# Designing a minibinder for an RpiR-type helix-turn-helix domain

The target comes from a Mesorhizobium protein containing an RpiR-type helix-turn-helix domain. The binder is a helical miniprotein of 81 residues.

Target sequence: MKDAISATRPAIASSSGTASAACVPPSDLTALKQRLIGNSRALSKVVTRIARFALENPAEIAMSNGRKIANLLAVSPSSVTRFATALGFQNYAELRRFFQREVIKARQARN

Starting binder: EEKKRKLEEMKKEMKEFIERNPEYKEAVRELFRFLEAIMNGDVDKEEALERVFELANRYDDEEDDDELREFFRKLFKILLQ

The target's site is mostly helical. A hydrophobic patch of Ala59, Ala62, Met63, Val103 and Ile104 is bordered by polar residues, including Asn65, Gln100 and the basic Arg67, Lys68, Arg96, Arg97 and Arg107. The binder meets it with helices 3 and 4 and the loop between them.

Every structure and every shift in binding here is a computed prediction, unconfirmed by measurement. Each mutant is made from the current lead, the best design so far, and compared with it. Changes are carried forward only when a mutant becomes the new lead.

## The hydrophobic patch and its borders

What is the call on L80V, near the end of binder helix 4, where the leucine's backbone hydrogen-bonds to target Arg107? Indifferent; predicted binding is flat. Valine rests against Arg107 without that bond, which suggests some tolerance for a smaller hydrophobic residue here.

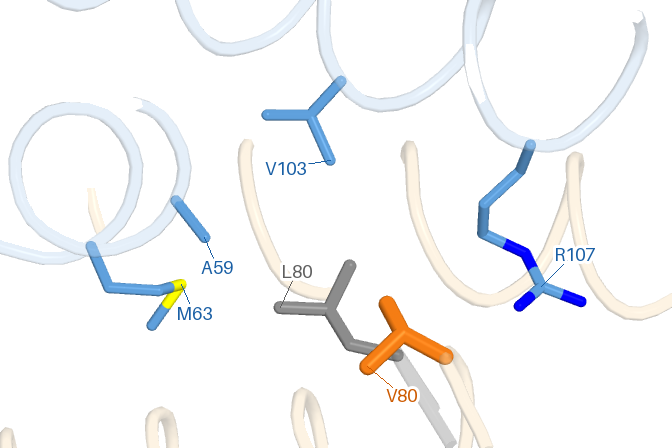
L80V is shown with target Ala59, Met63, Val103 and Arg107, with the old side chain gray, the new one orange and target residues blue. Only one of the repeated predictions is pictured each time, with dashes for its possible hydrogen bonds; the text follows the consensus of the predictions, so the two can differ.

The binder's Phe53, in helix 3, packs against target Ala62, Gln100 and Ile104, while its loop residue Asp61 only grazes target Arg67. Does F53H + D61E help or hurt? It hurts predicted binding badly, and the binder has no reliable placement. A polar histidine probably suits this greasy surface poorly, though the two changes cannot be separated.

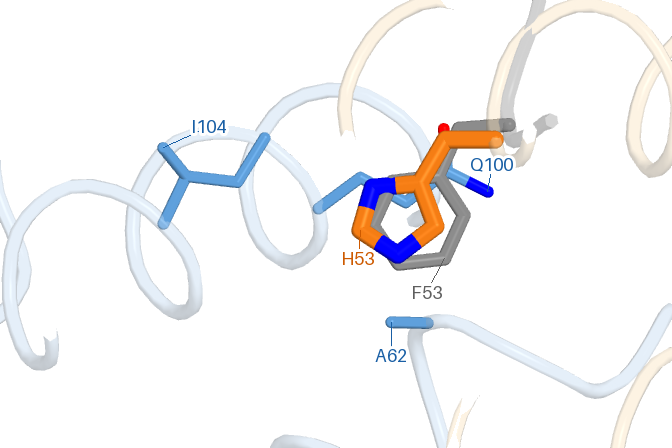
F53H is shown with target Ala62, Gln100 and Ile104.

Is binding preserved, improved or reduced when F53M alone replaces that same ring? Reduced, in the prediction. Methionine still reaches target Gln100 and Ile104 but misses Ala62, and the binder's Asp60 loses hold of target Asn65. A new salt bridge from binder Glu70 to target Lys68 does not make up the difference. A flexible chain seems to fill this space less well than a broad ring.

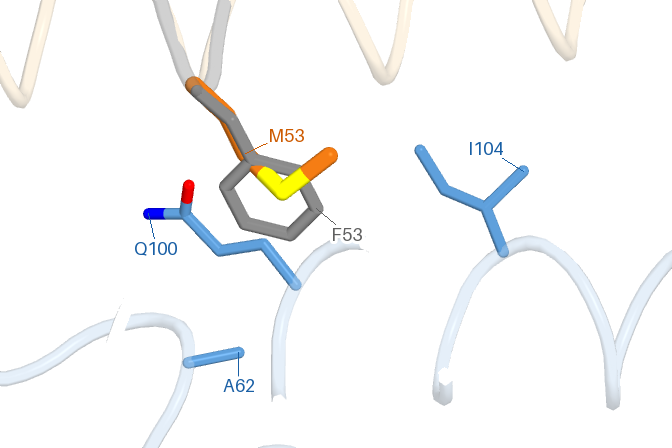
F53M is shown with target Ala62, Gln100 and Ile104.

How does affinity respond to F53I + L79F, which replaces that ring again, along with a helix 4 leucine that brushes target Arg107? Predicted affinity falls steeply, and no dependable pose emerges. Isoleucine may be too short to span the patch, though the added bulk at 79 could also be responsible.

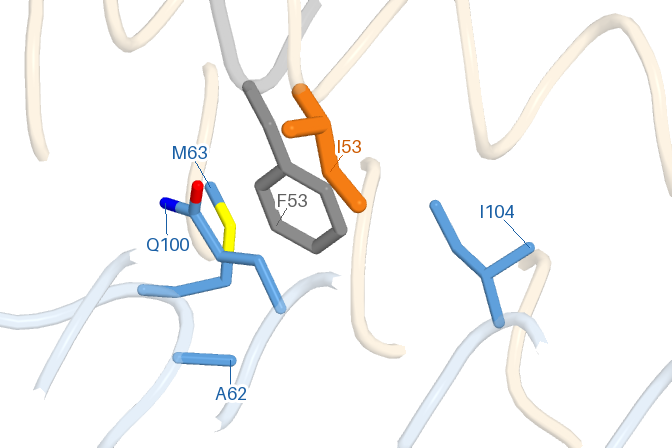
F53I is shown with target Ala62, Met63, Gln100 and Ile104.

In the binder's loop, Asp60 hydrogen-bonds to target Asn65 and forms a salt bridge with target Arg96. Is D60A one to keep, cut or shrug at? Shrug; computed binding is about the same. Alanine makes no lasting contact, but the binder's neighboring Asp61 takes over the bridge to Arg96, which may cushion the loss.

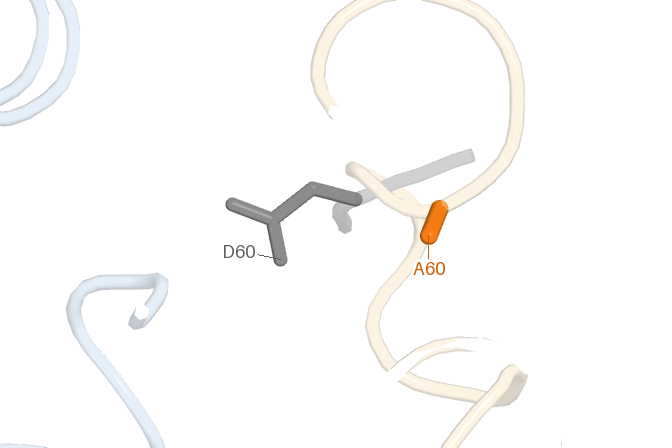
D60A is shown with the old binder laid onto the new pose and no target residue near enough to draw.

Does F76H help or hurt, given that this helix 4 phenylalanine lies against target Met63? It hurts predicted binding, and the binder's position becomes uncertain. Histidine keeps a ring but brings polar nitrogens, likely a poor match for methionine's nonpolar side chain.

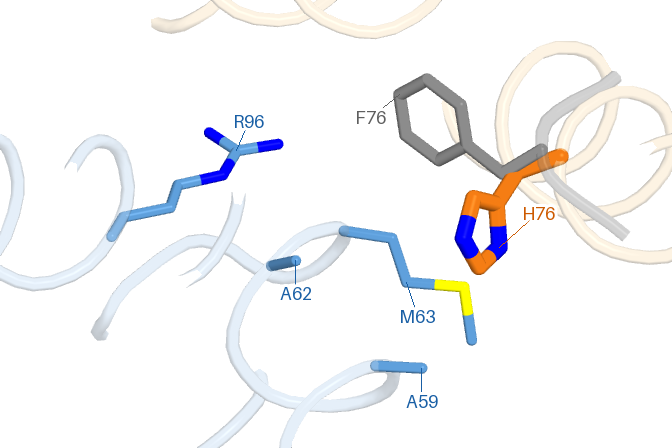
F76H is shown with target Ala59, Ala62, Met63 and Arg96.

## The polar rim

The binder's loop residue Glu62 has no consistent partner on the target. Is binding preserved, improved or reduced after E62Q? The prediction has it preserved. Glutamine finds no partner either, so this charge appears to contribute little.

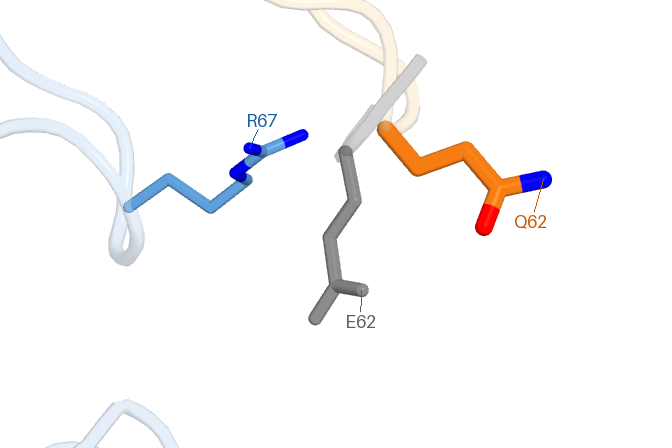
E62Q is shown with target Arg67.

What happens to affinity with E46K + E62D, which swaps a helix 3 glutamate lying against target Ile104 and Gln108 and shortens the unengaged loop glutamate? Predicted affinity holds steady. Lysine packs against the same residues, and the aspartate stays unengaged. The contact at 46 probably depends more on the side chain's carbon stretch than on its charge.

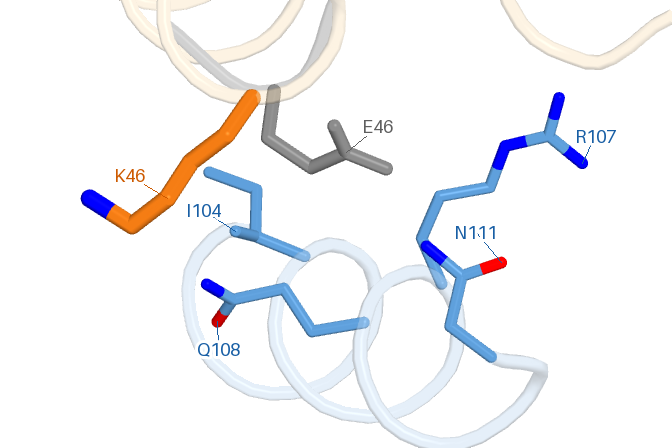
E46K is shown with target Ile104, Arg107, Gln108 and Asn111.

The binder's Arg69, in helix 4, sits close to the likewise positive target Arg67. What is the call on R69N? Keep; predicted binding improves greatly, and this mutant becomes the current lead. Asparagine itself only skims target Asn65. Nearby, the backbone of binder Asp64 now hydrogen-bonds to Asn65, and binder Asp65 and Arg73 settle against target Lys68, although Arg73 gives up a salt bridge to target Glu60. Removing the repulsion plausibly lets the loop approach this basic rim.

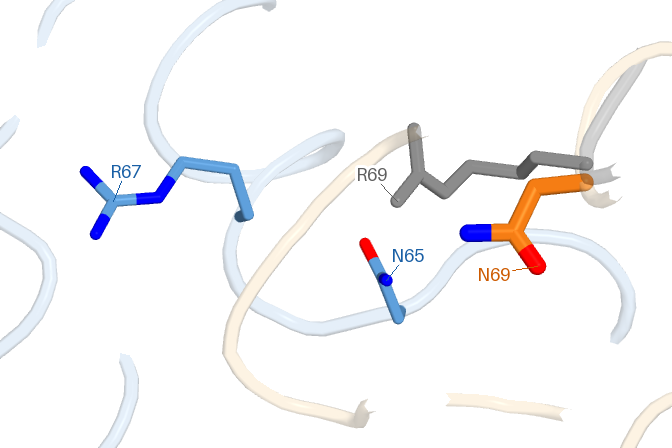
R69N is shown with target Asn65 and Arg67.

Does D60E + D64L help or hurt, when both binder aspartates bond to target Asn65 and Asp60 also pairs with target Arg96? It hurts, by the prediction. The glutamate keeps the Arg96 bridge and touches target Ala93, while the leucine hardly reaches target Arg67. Both bonds to Asn65 vanish, as does binder Asp65's contact with target Lys68. The loop's fit seems disturbed, by either change or both.

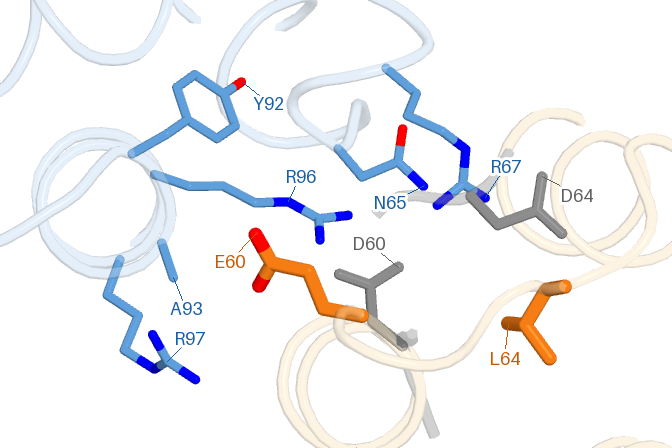
D60E + D64L is shown with target Asn65, Arg67, Ala93, Arg96 and Arg97.

## Around the target's Arg107 and Asn65

In the current lead, binder Phe76 covers target Ala59, Met63 and Val103, and binder Leu80 packs and hydrogen-bonds with target Arg107. Is binding preserved, improved or reduced by F76Y + L80I? Preserved, as modelled. Tyrosine holds Ala59 and Met63 but not Val103, and isoleucine makes only glancing contact with Arg107. Unlike histidine, tyrosine retains a six-carbon ring, which may be why it is tolerated.

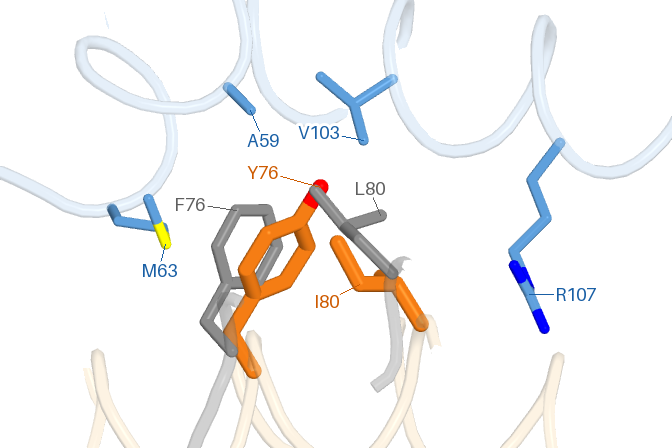
F76Y + L80I is shown with target Ala59, Met63, Val103 and Arg107.

How does affinity respond to K45E, which reverses a positive charge in binder helix 3 that sits near target Arg107? Predicted affinity stays level, so the change is not carried forward. Glutamate does form a salt bridge with Arg107. The contacts do not explain why trading repulsion for attraction brings no clear gain here.

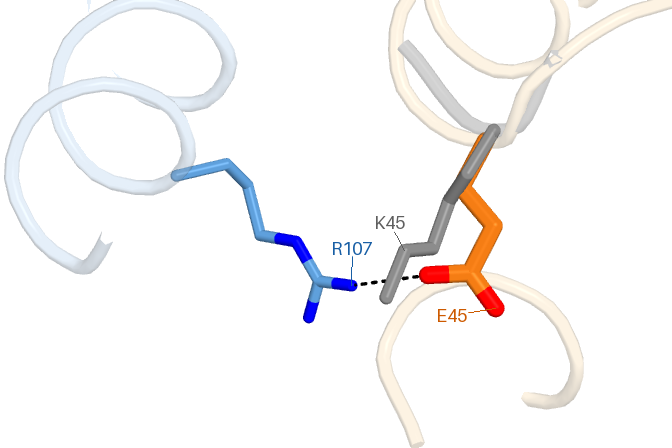
K45E is shown with target Arg107.

Binder Glu46 now rests on target Gln108, and binder Asp60 still holds target Asn65 and Arg96. What is the call on E46K + D60E? Cut; predicted binding worsens. Lysine packs against target Ile104 and Gln108, and the glutamate keeps the Arg96 bridge, with a backbone hydrogen bond to Asn65. However, binder Asp64 and Asp65 lose their links to target Asn65 and Lys68. Since E46K was tolerated in an earlier pair, D60E is the likelier cause, though it is not isolated here.

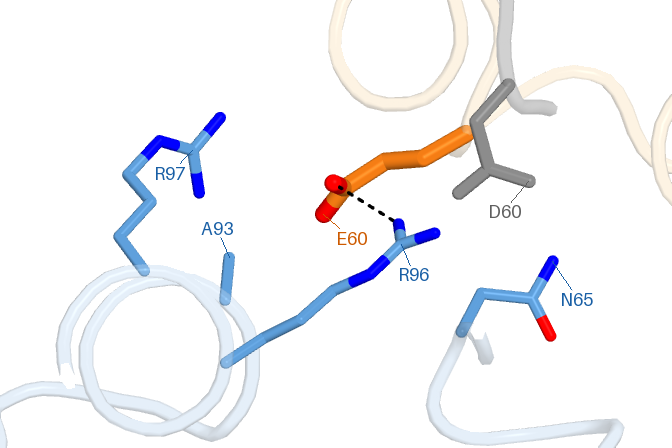
D60E is shown with target Asn65, Ala93, Arg96 and Arg97, with the old binder laid onto the new pose.

Does D60P help or hurt, replacing that same partner of target Asn65 and Arg96? It is predicted to hurt. Proline makes no stable contact, and binder Asp64 and Asp65 again let go of the target. Alanine was tolerated in the starting design, so the cost may come from proline's rigid backbone, or from Asp60 mattering more in the loop's newer arrangement.

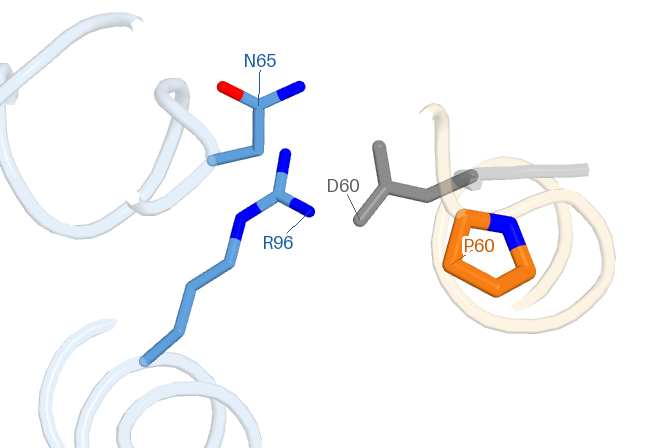
D60P is shown with target Asn65 and Arg96.

Binder Phe34, in helix 2, has no regular contact with the target, while binder Leu80 packs against target Arg107 and bonds to it through the backbone. Is binding preserved, improved or reduced by F34L + L80I? Improved, in the prediction, so both changes enter the current lead. Leu34 also stays clear of the target, and Ile80 keeps the same contacts with Arg107. The contacts do not account for the gain. Altered packing within the binder is possible, but neither change can be credited alone.

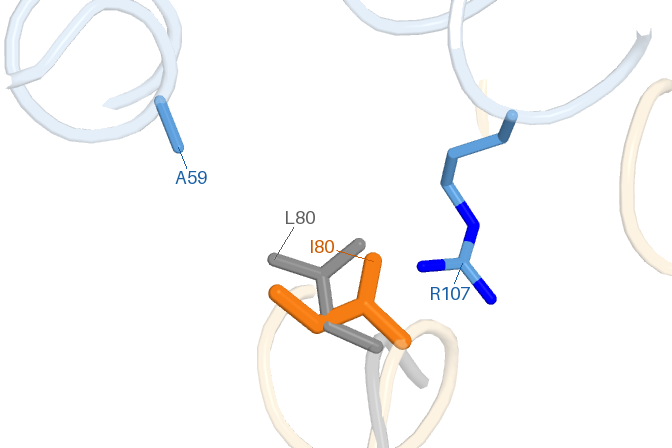
L80I is shown with target Ala59 and Arg107.

What does D60E do to affinity by itself, with the aspartate still bonded to target Asn65 and Arg96? Predicted affinity falls. The glutamate pairs with target Arg97 instead. Binder Asp61 and Asp64 lose their backbone bonds to Asn65, and binder Asp65 leaves target Lys68, although Asp64 gains a bridge to target Arg67. With the charge unchanged, the extra length appears to pull the loop out of register.

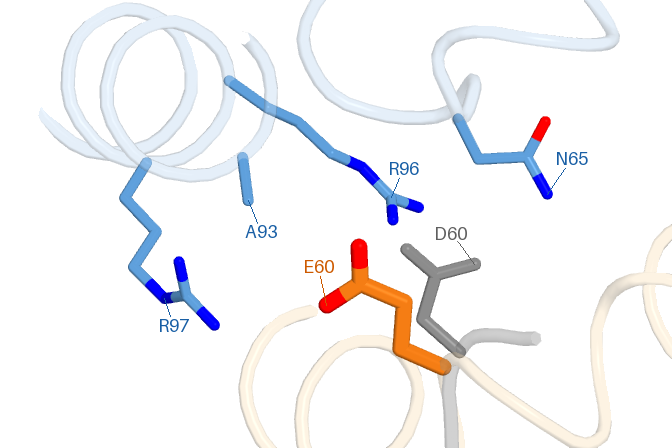
D60E is shown with target Asn65, Ala93, Arg96 and Arg97.

## Helix 4 and the start of helix 3

The binder's Arg73, in helix 4, packs against target Met63 and Lys68, despite sharing the lysine's charge. What is the call on R73M? Cut; predicted binding worsens sharply. Methionine keeps only Met63, and the binder's loop loses its backbone bonds to target Asn65 and its contact with Lys68. Arginine's long stem and polar tip may brace this edge, where in other models it bonds to target Glu60 and Ser64. Removing a like charge is evidently no guarantee of a gain.

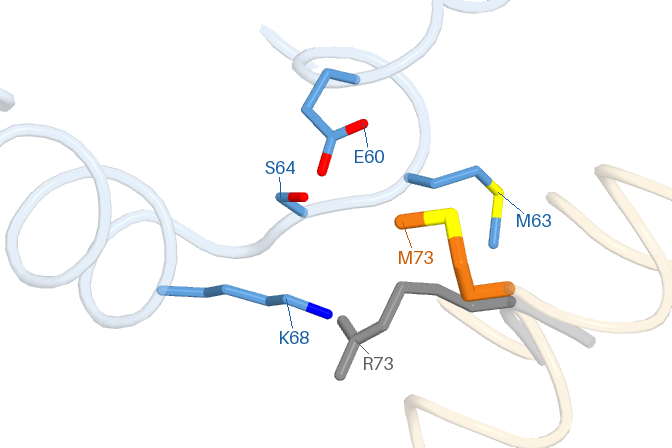
R73M is shown with target Glu60, Met63, Ser64 and Lys68.

Does K77Y help or hurt, at a helix 4 lysine with no persistent target contact in the current lead? Neither, according to the prediction. Tyrosine adds a hydrogen bond to target Glu60, but an exposed bond may offer little over those both groups make with water.

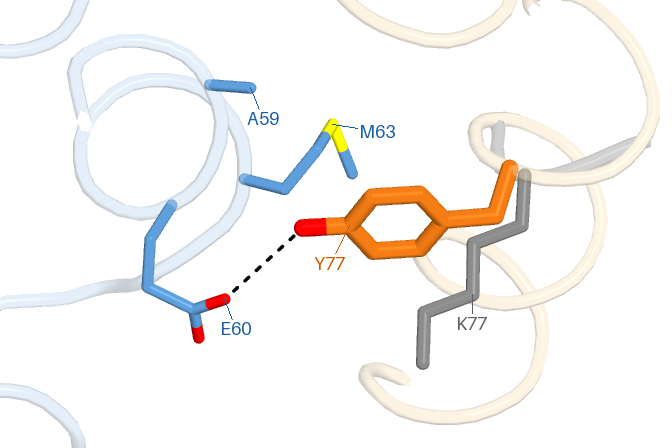
K77Y is shown with target Glu60, Met63 and Ala59.

Binder Lys45 still sits near the positive target Arg107. Is binding preserved, improved or reduced by K45E, now made alongside F34L + L80I? Predicted binding is improved, and this mutant becomes the current lead. Glutamate again bridges to Arg107. The binder's loop also rearranges: Glu63 replaces Asp61 and Asp64 as the backbone partner of target Asn65, while Asp64 packs against target Arg67 and hydrogen-bonds to target Asn71. The same bridge brought no clear gain before, so the benefit may depend on the intervening changes or the loop's new fit.

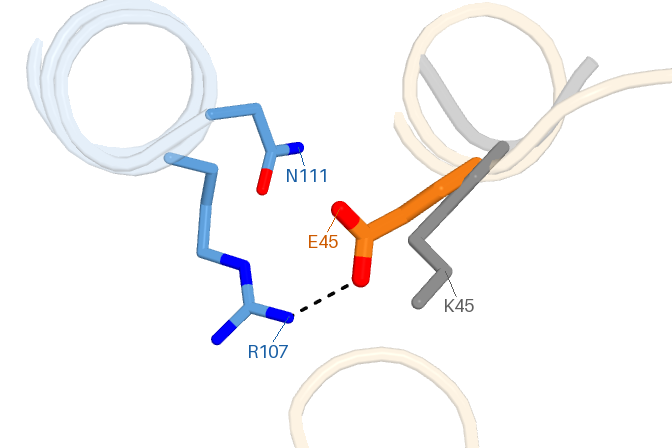
K45E is shown with target Arg107 and Asn111.

## The whole interface

The best design carries F34L + K45E + R69N + L80I. It is predicted to bind far better than the start, with a confidently modelled interface.

Final binder: EEKKRKLEEMKKEMKEFIERNPEYKEAVRELFRLLEAIMNGDVDEEEALERVFELANRYDDEEDDDELNEFFRKLFKILIQ

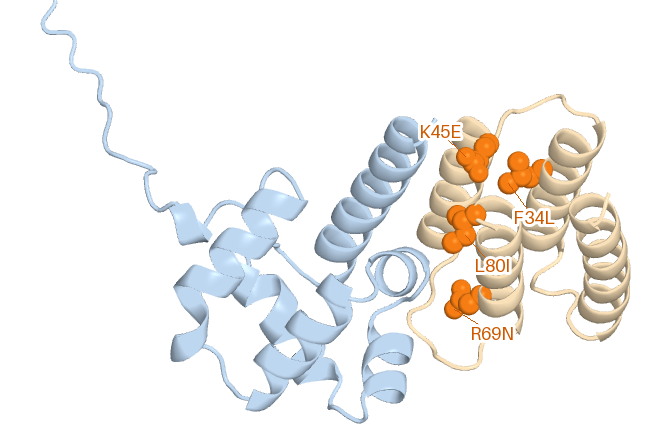
The final complex is shown with the target pale blue, the binder pale orange and the side chains that differ from the start as orange spheres.

The predictions favor large aromatic rings on the target's hydrophobic patch: binder Phe53 against Ala62, Gln100 and Ile104, and binder Phe76 against Ala59, Met63 and Val103. Every mutant replacing Phe53 fares worse. At 76, tyrosine appears acceptable and histidine does not. Binder Leu49 and Glu50 add packing on target Ile104, and binder Asn57 hydrogen-bonds to target Gln100, though these positions are untested.

Around the basic rim, the predictions favor neutral asparagine at binder position 69, the largest single gain, and a short aspartate at 60 to engage target Asn65 and Arg96. Near target Arg107, glutamate at 45 is neutral or helpful depending on the background, and 80 accepts leucine, valine or isoleucine. Binder positions 46, 62 and 77 appear forgiving. The choices to avoid are arginine at 69, glutamate or proline at 60, and methionine at 73, where a long, polar-tipped arginine is favored despite the positive charge beside it.